Researcher: The target is an FHA domain-containing protein from Chloroflexota, possibly a single domain of it: MAGETRKFDHDTNPELTADPAIKPIDLGMPRPWRIALRLMDFQMQMIFDLGGTIVIGRAHPESGFYPDVDLGGFKGNEMGVSREHLYFKLDGDRVTVIDNGSANGTHLNGVWMKPHEAYPIRHGDEITLGLMKLQVELLTNPFF

The starting design is a 93-residue minibinder: QDWPTINLGPPTEQEIMQRFSAVRGRMSPGLRRLFIQQLTLVFGSRRIAEEAAELLENRDFDRLNELLDALTPEKRARFMRLLQYFRTKILSQ

This is the structural model for those sequences.
């Protein structure tokens, strides 16, 4: 008969204001892939961690857009790289890439990518954004 | 083949806020409700959570940093992770 005591404490805490059904999202501790993009025309590489979505493109401060990987410093505009050109995403444990309706298109290993479709990526794949040639290296997760 | 390497590293707080604010306008109403609920858990107040969301929309990061300075380091880090999480969700809509 006395099974309602906990209800009073939880139901009457106004400082939290959270509905008991509202829970923190489990954001996880992602174990990201470490990815190298080898800029073939410049003999340089950029390394980043992929745990969610990484936007590849060139910054456009006038519209307030800033990609995660900014190719503007490597003649991205002249080589036809769009502001929001390509996404790298994790889909489960697979790395995928998506062309975001770029002006000059994206090719994966010489094959045109249909915009907005996800393509799996493998170590050593070549991705061309307009004229910008990148070789992708999927490196081991640095936490293992 | 030892090419010069630029390690991008994790984004700074400013970069996280800036990148989120660039896509916030694309957020669906349902996703926005969830976002405000998650910020409410961080700040302990819906009013403050909505103020923080408005400051992000207006790119008023100085005022936003004043709100964030009142959080524990753990809650501040969670705020930044929530921005990254919701940016990914916005870009997946």
């Amino acid at each position: 008969m006395a099974g309602e005591t906990r209800k009073f404490d939880h139901d009457t805490n106004p400082e939290l204001t959270a509905d008991p059904a509202i829970k923190p999202i489990d954001l996880g501790m992602p174990r990201p892939w470490r990815i190298a993009l080898r800029l073939m025309d410049f003999q340089m590489q950029m390394i980043f961690d992929l745990g969610g979505t990484i936007v590849i493109g060139r910054a456009h401060p006038e519209s307030g857009f800033y990609p995660d990987v900014d190719l503007g410093g490597f003649k991205g505009n002249e080589m036809g790289v769009s502001r929001e050109h390509l996404y790298f995403k994790l889909d489960g444990d697979r790395v995928t890439v998506i062309d975001n309706g770029s002006a000059n298109g994206t090719h994966l290993n010489g094959v045109w990518m249909k915009p907005h479709e996800a393509y799996p990526i493998r170590h050593g794949d070549e991705i061309t954004l307009g004229l910008m040639k990148l070789q992708v290296e999927l490196l081991t997760n640095p936490f293992f | 083949q030892d090419w010069p390497t630029i390690n991008l590293g994790p984004p700074t707080e400013q970069e996280i806020m800036q990148r989120f604010s660039a896509v916030r306008g694309r957020m669906s109403p349902g996703l926005r409700r969830l976002f405000i609920q998650q910020l409410t858990l961080v700040f302990g107040s819906r009013r403050i959570a909505e103020e923080a969301a408005e400051l992000l929309e207006n790119r008023d990061f100085d005022r936003l940093n004043e709100l964030l300075d009142a959080l524990t380091p753990e809650k501040r880090a969670r705020f930044m992770r929530l921005l990254q999480y919701f940016r990914t969700k916005i870009l997946s809509q």

Where do they meet?

Modeller: All the structures and outcomes here are predictions, not measurements. Binder residues 4 to 8 pair, backbone to backbone, with the target strand carrying Q45 and I47. Binder helices 2 and 5 cover the target loop from I22 to L27. From binder helix 1, R19 and R26 form salt bridges with target D68 and E84, respectively.

Researcher: For the first round, how would you classify Q to R at position 18: enhancing, neutral or detrimental?

Modeller: Neutral, as predicted. In helix 1, the glutamine grazes target Y66 and the arginine rests against it, but the closer contact brings no evident benefit. The starting design stays.

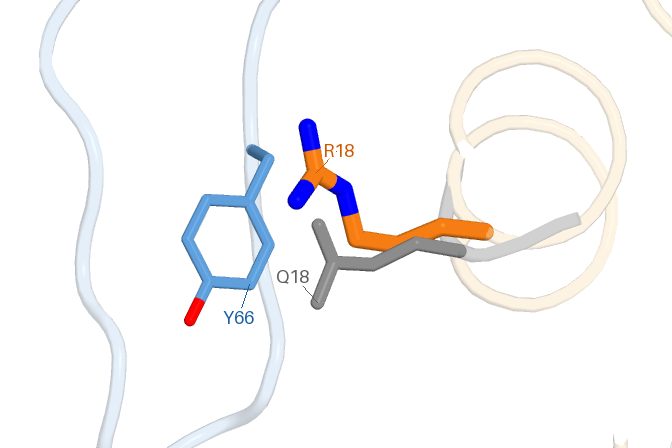
Q to R at position 18 beside target Y66, with the old side chain gray, the new one orange and the target blue. Only one of the repeated predictions is pictured each time, with dashes for its possible hydrogen bonds; the text goes by what most predictions agree on, which may be fewer bonds.

Researcher: Is S to G at position 92 likely to gain or lose affinity?

Modeller: Likely neither; predicted affinity holds. The serine in helix 5 hydrogen-bonds to target K89, which glycine hardly reaches, so that bond seems dispensable. Neutral substitutions are not carried forward.

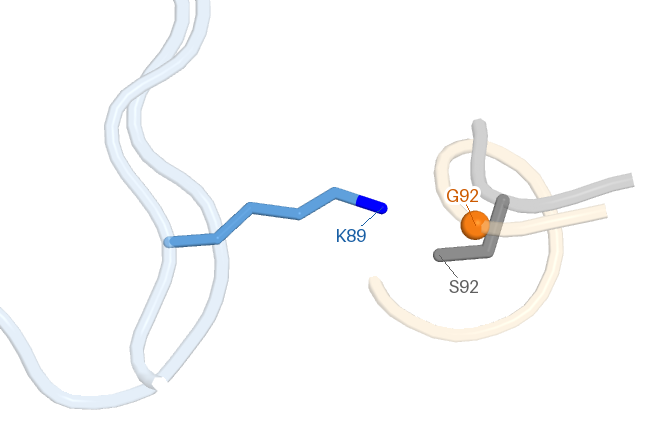
S to G at position 92, with target K89.

Researcher: In which direction does R to L at position 46 push binding?

Modeller: Nowhere; modelled binding stays put. This helix 3 position lies at the margin: arginine only brushes target T17, and leucine only brushes target L16.

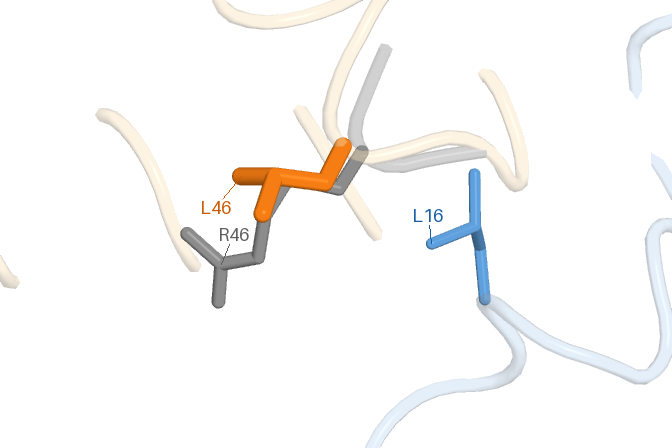
R to L at position 46, with target L16.

Researcher: Should T to V at position 5 be avoided?

Modeller: Not necessarily; it is predicted to be neutral. Valine loses threonine's hydrogen bond to target Q45 but still lies against Q45 and I47. Both residues are beta-branched and suit a strand, so shape may matter more here than the hydroxyl.

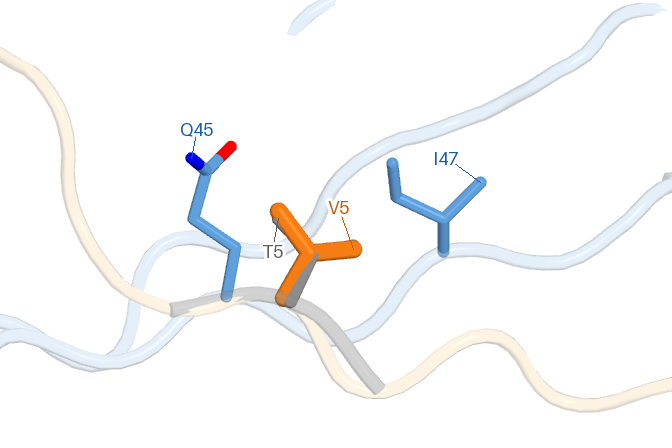
T to V at position 5, with target Q45 and I47.

Researcher: Would ordering R to M at position 19, R to N at 78 and F to Y at 86 together give me a better binder?

Modeller: No, a far worse one is predicted. Binder M19 loses the salt bridge to target D68. In helix 5, N78 gives up a hydrogen bond to the backbone of target I25 and most contact with L27, while binder Y86 still sits against target I25. The lost charge pair is a plausible cause, but this round cannot separate the substitutions.

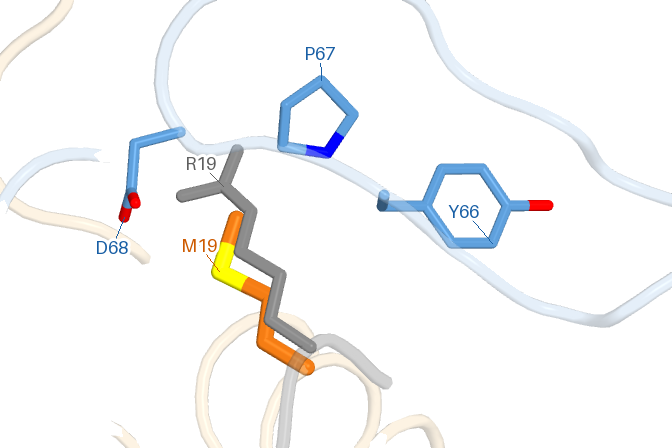
R to M at position 19, with target Y66, P67 and D68.

Researcher: Is R to V at position 78, alone, enhancing, neutral or detrimental?

Modeller: Neutral in the prediction. Valine also loses the bond to target I25 and most contact with L27, which suggests those losses alone do not explain the previous round.

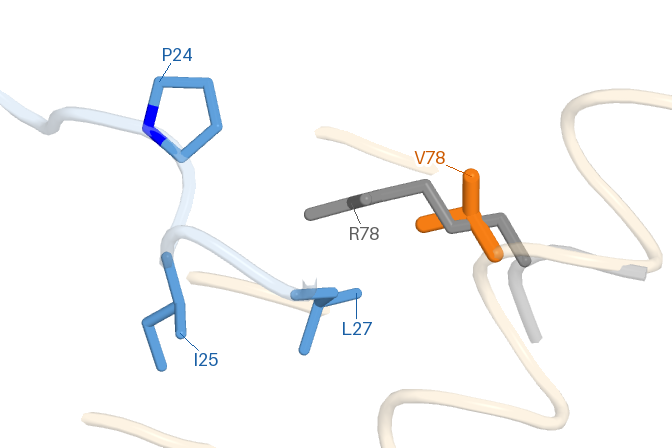
R to V at position 78, with target P24, I25 and L27.

Researcher: Does N to K at position 7 stand to gain or lose affinity?

Modeller: Neither; affinity is expected to hold. At this strand position, both asparagine and lysine merely skim target I47.

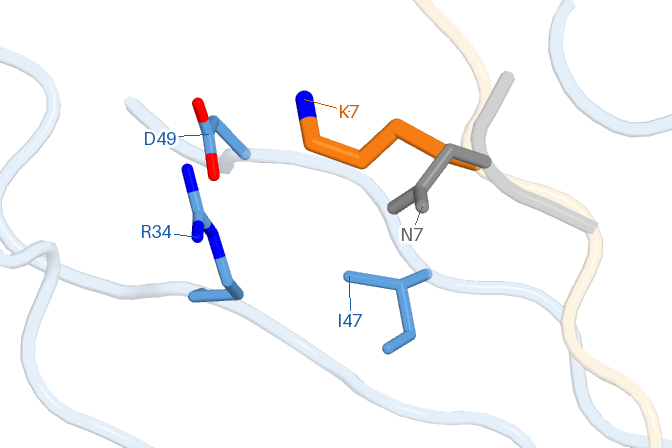
N to K at position 7, with target R34, I47 and D49.

Researcher: Which way does binding move with N to G at position 7, L to F at 8 and R to F at 59?

Modeller: Sharply downward, by prediction. Binder L8, just past the strand, nestles against target M46, F48 and V69 and pairs with the backbone of I47. Phenylalanine instead lies against target R34 and I47, without that backbone bond. Binder G7 makes little contact, and F59, in a loop, settles against target G64. The ring may fit leucine's site poorly and glycine may loosen the strand, but neither is isolated.

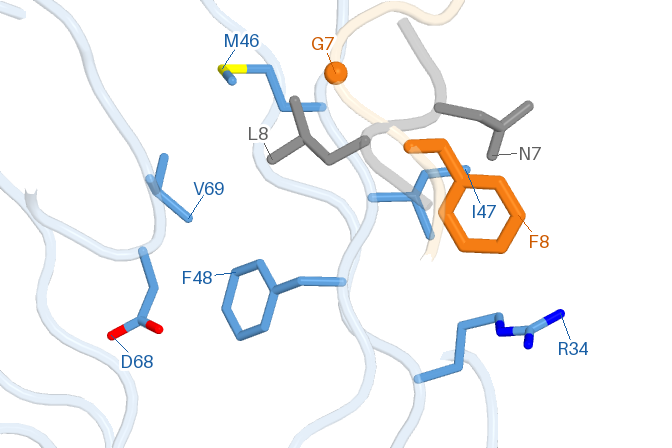
L to F at position 8 and N to G at 7, with target R34, M46, I47, F48 and V69.

Researcher: Should I avoid S to Q at position 92?

Modeller: Not necessarily; computed binding is about the same. Glutamine leans on target K89 instead of hydrogen-bonding to it, again suggesting a tolerant position.

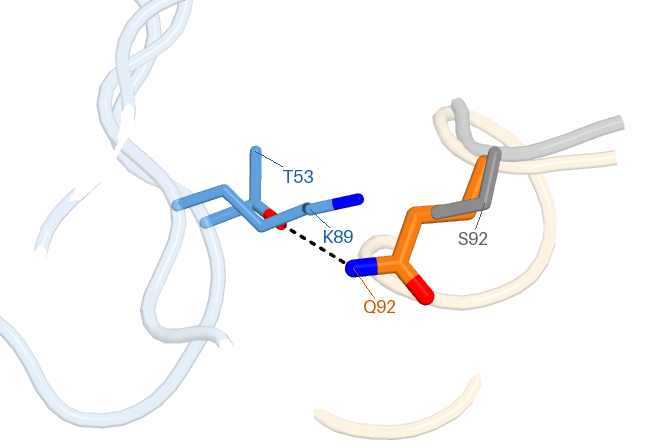
S to Q at position 92, with target T53 and K89.

Researcher: Would R to A at position 78 give me a better binder than I have now?

Modeller: No, an equivalent one is expected. Alanine has no lasting contact with the target, so arginine's hold on target I25 and L27 appears unnecessary. The starting design is still the best design so far.

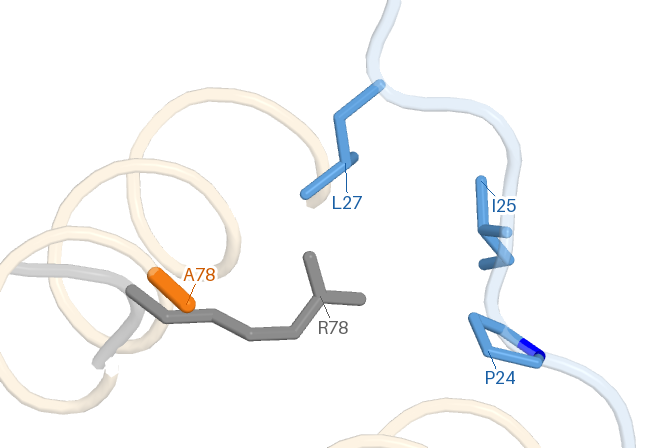
R to A at position 78, with target P24, I25 and L27.

Researcher: How would you classify R to K at position 81?

Modeller: Enhancing, as predicted, and it becomes the best design so far. The arginine in helix 5 rests on target L27 and hydrogen-bonds to the backbone of L27 and G28. Lysine keeps the charge but only grazes L27. Elsewhere, binder R19 gains contact with target Y66, yet the contacts do not really explain the improvement.

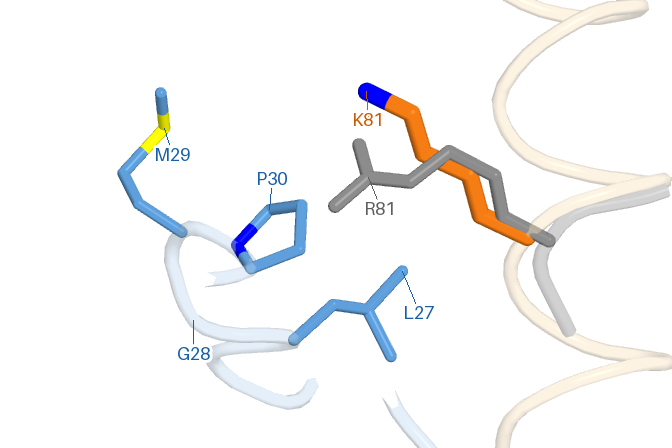
R to K at position 81, with target L27, G28, M29 and P30.

Researcher: With K81 in place, are N to D at position 7, Q to R at 18 and T to D at 88 likely to gain or lose affinity?

Modeller: Likely to gain, the prediction says, and all three join the best design so far. Binder D7 forms a salt bridge with target R34 and packs against I47. In helix 5, D88 keeps threonine's hydrogen bond to the backbone of target T53 and also bonds to its side chain. Binder R18 lies against target Y66, as glutamine does in this background. Since R18 is neutral in the first round, the aspartates, each with a complementary partner, are the likelier contributors, though neither is tested alone.

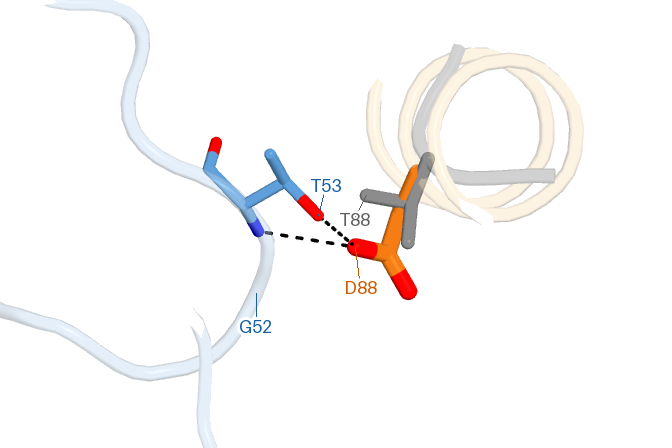
T to D at position 88, with target G52 and T53.

Researcher: In which direction do P to Q at position 4, L to V at 8 and A to N at 22 push binding?

Modeller: Downward, as modelled, so they are dropped. Binder Q4 extends the backbone pairing to target Q43. Binder V8 keeps its backbone bond and touches target M46, I47 and F48, but loses V69. In helix 1, N22 meets target F65 as alanine does, while nearby binder R19 loses contact with target Y66 and its bond to the D68 backbone. A shorter reach at 8 or crowding at 22 could be responsible, but the cause is unresolved.

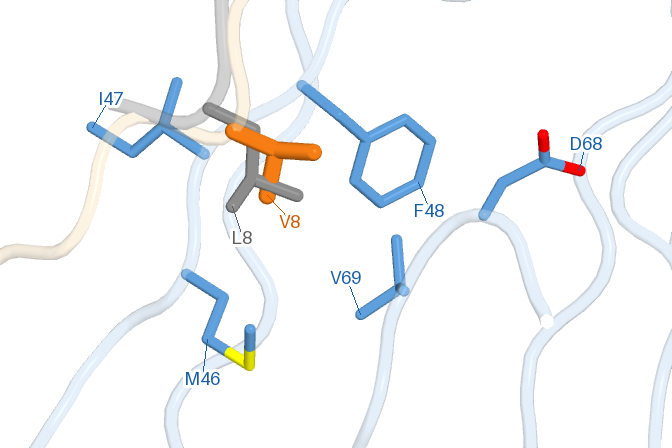
L to V at position 8, with target M46, I47, F48 and V69.

Researcher: Should the combination of R to P at position 18, L to I at 82 and Y to I at 85 be avoided?

Modeller: Yes, predicted binding drops steeply. Binder P18 loses target Y66. In helix 5, I82 leaves target L27 and scarcely reaches I25, while binder I85 retains tyrosine's contact with both. Proline lacks the backbone hydrogen-bond donor a helix relies on and may distort helix 1, though the isoleucines could share the blame.

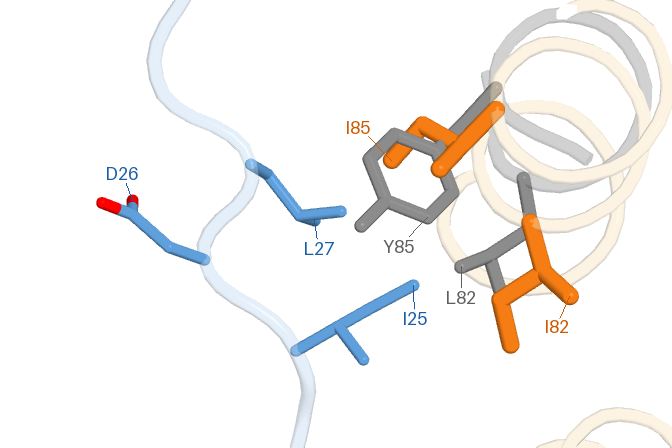
Y to I at position 85 and L to I at 82, with target I25, D26 and L27.

Researcher: Would ordering R to Y at position 26 get me a better binder?

Modeller: No, the prediction is a far worse one. The salt bridge from helix 1 to target E84 disappears, and uncharged tyrosine finds no stable contact in its place. With only one substitution, this is good reason to infer that the charge pair matters.

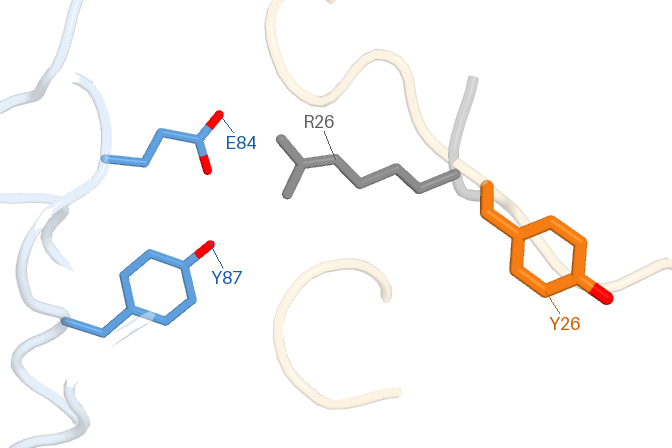
R to Y at position 26, with target E84 and Y87.

Researcher: Is R to H at position 59 enhancing, neutral or detrimental?

Modeller: Computed to be neutral, so arginine stays. It only brushes target S63 and G64 from its loop, so there seems little to lose when histidine falls out of contact.

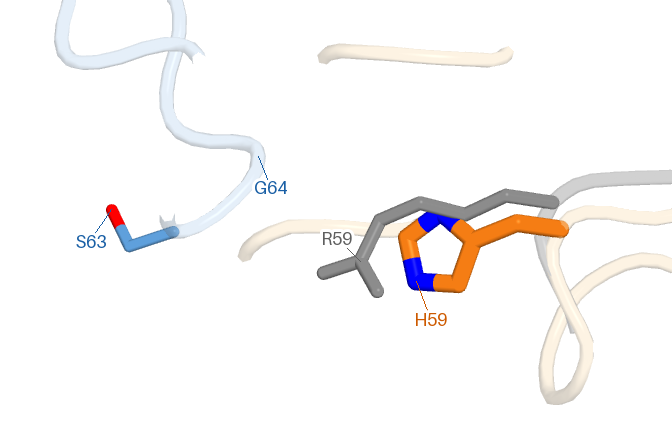
R to H at position 59, with target S63 and G64.

Researcher: Is A to G at position 22 likely to gain or lose affinity?

Modeller: It is predicted to gain, and is kept. Alanine presses on target F65, whereas glycine only skims G64 and F65, and neighbouring binder V23 now packs against that ring. Glycine usually costs helix stability, but removing the methyl group may let helix 1 sit better against this target loop.

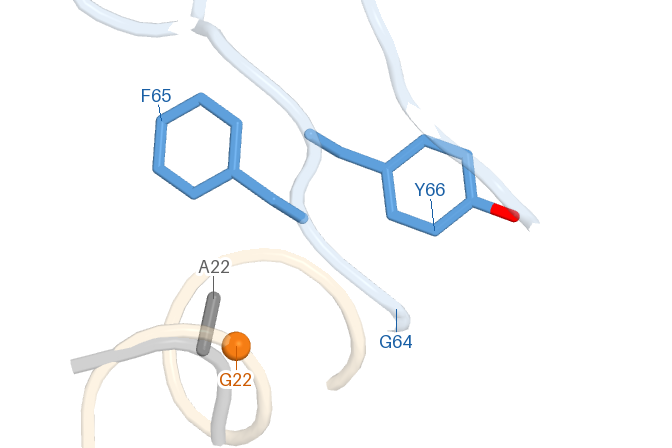
A to G at position 22, with target G64, F65 and Y66.

Researcher: Which design is best overall?

Modeller: The one carrying D7, R18, G22, K81 and D88: QDWPTIDLGPPTEQEIMRRFSGVRGRMSPGLRRLFIQQLTLVFGSRRIAEEAAELLENRDFDRLNELLDALTPEKRARFMKLLQYFRDKILSQ

It is predicted to bind far better than the start, with a confidently modelled interface.

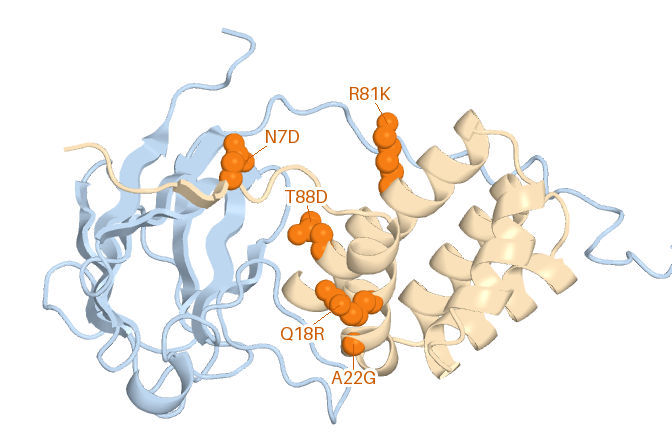
The final complex, with the target pale blue, the binder pale orange and side chains that differ from the start as orange spheres.

Researcher: So what does this target want from a binder?

Modeller: The predictions favor a strand paired with target Q45 and I47, with threonine or valine at binder position 5 and leucine at 8 reaching target M46 and V69. They favor complementary charges, most clearly binder R26 against target E84, and probably binder R19 against target D68 and binder D7 against target R34. Aspartate at 88 appears to suit target T53. Glycine is preferred to alanine at 22, and lysine to arginine at 81. Hydrophobic binder residues L34, L41, L82, Y85 and F86 cover the target loop from I22 to L27, though none is tested alone.

Binder positions 46, 59, 78 and 92 tolerate the single substitutions tried. The predictions argue against giving up the arginine at 26 and, less certainly because these come in combinations, against losing the charge at 19, replacing leucine at 8 or putting proline in helix 1.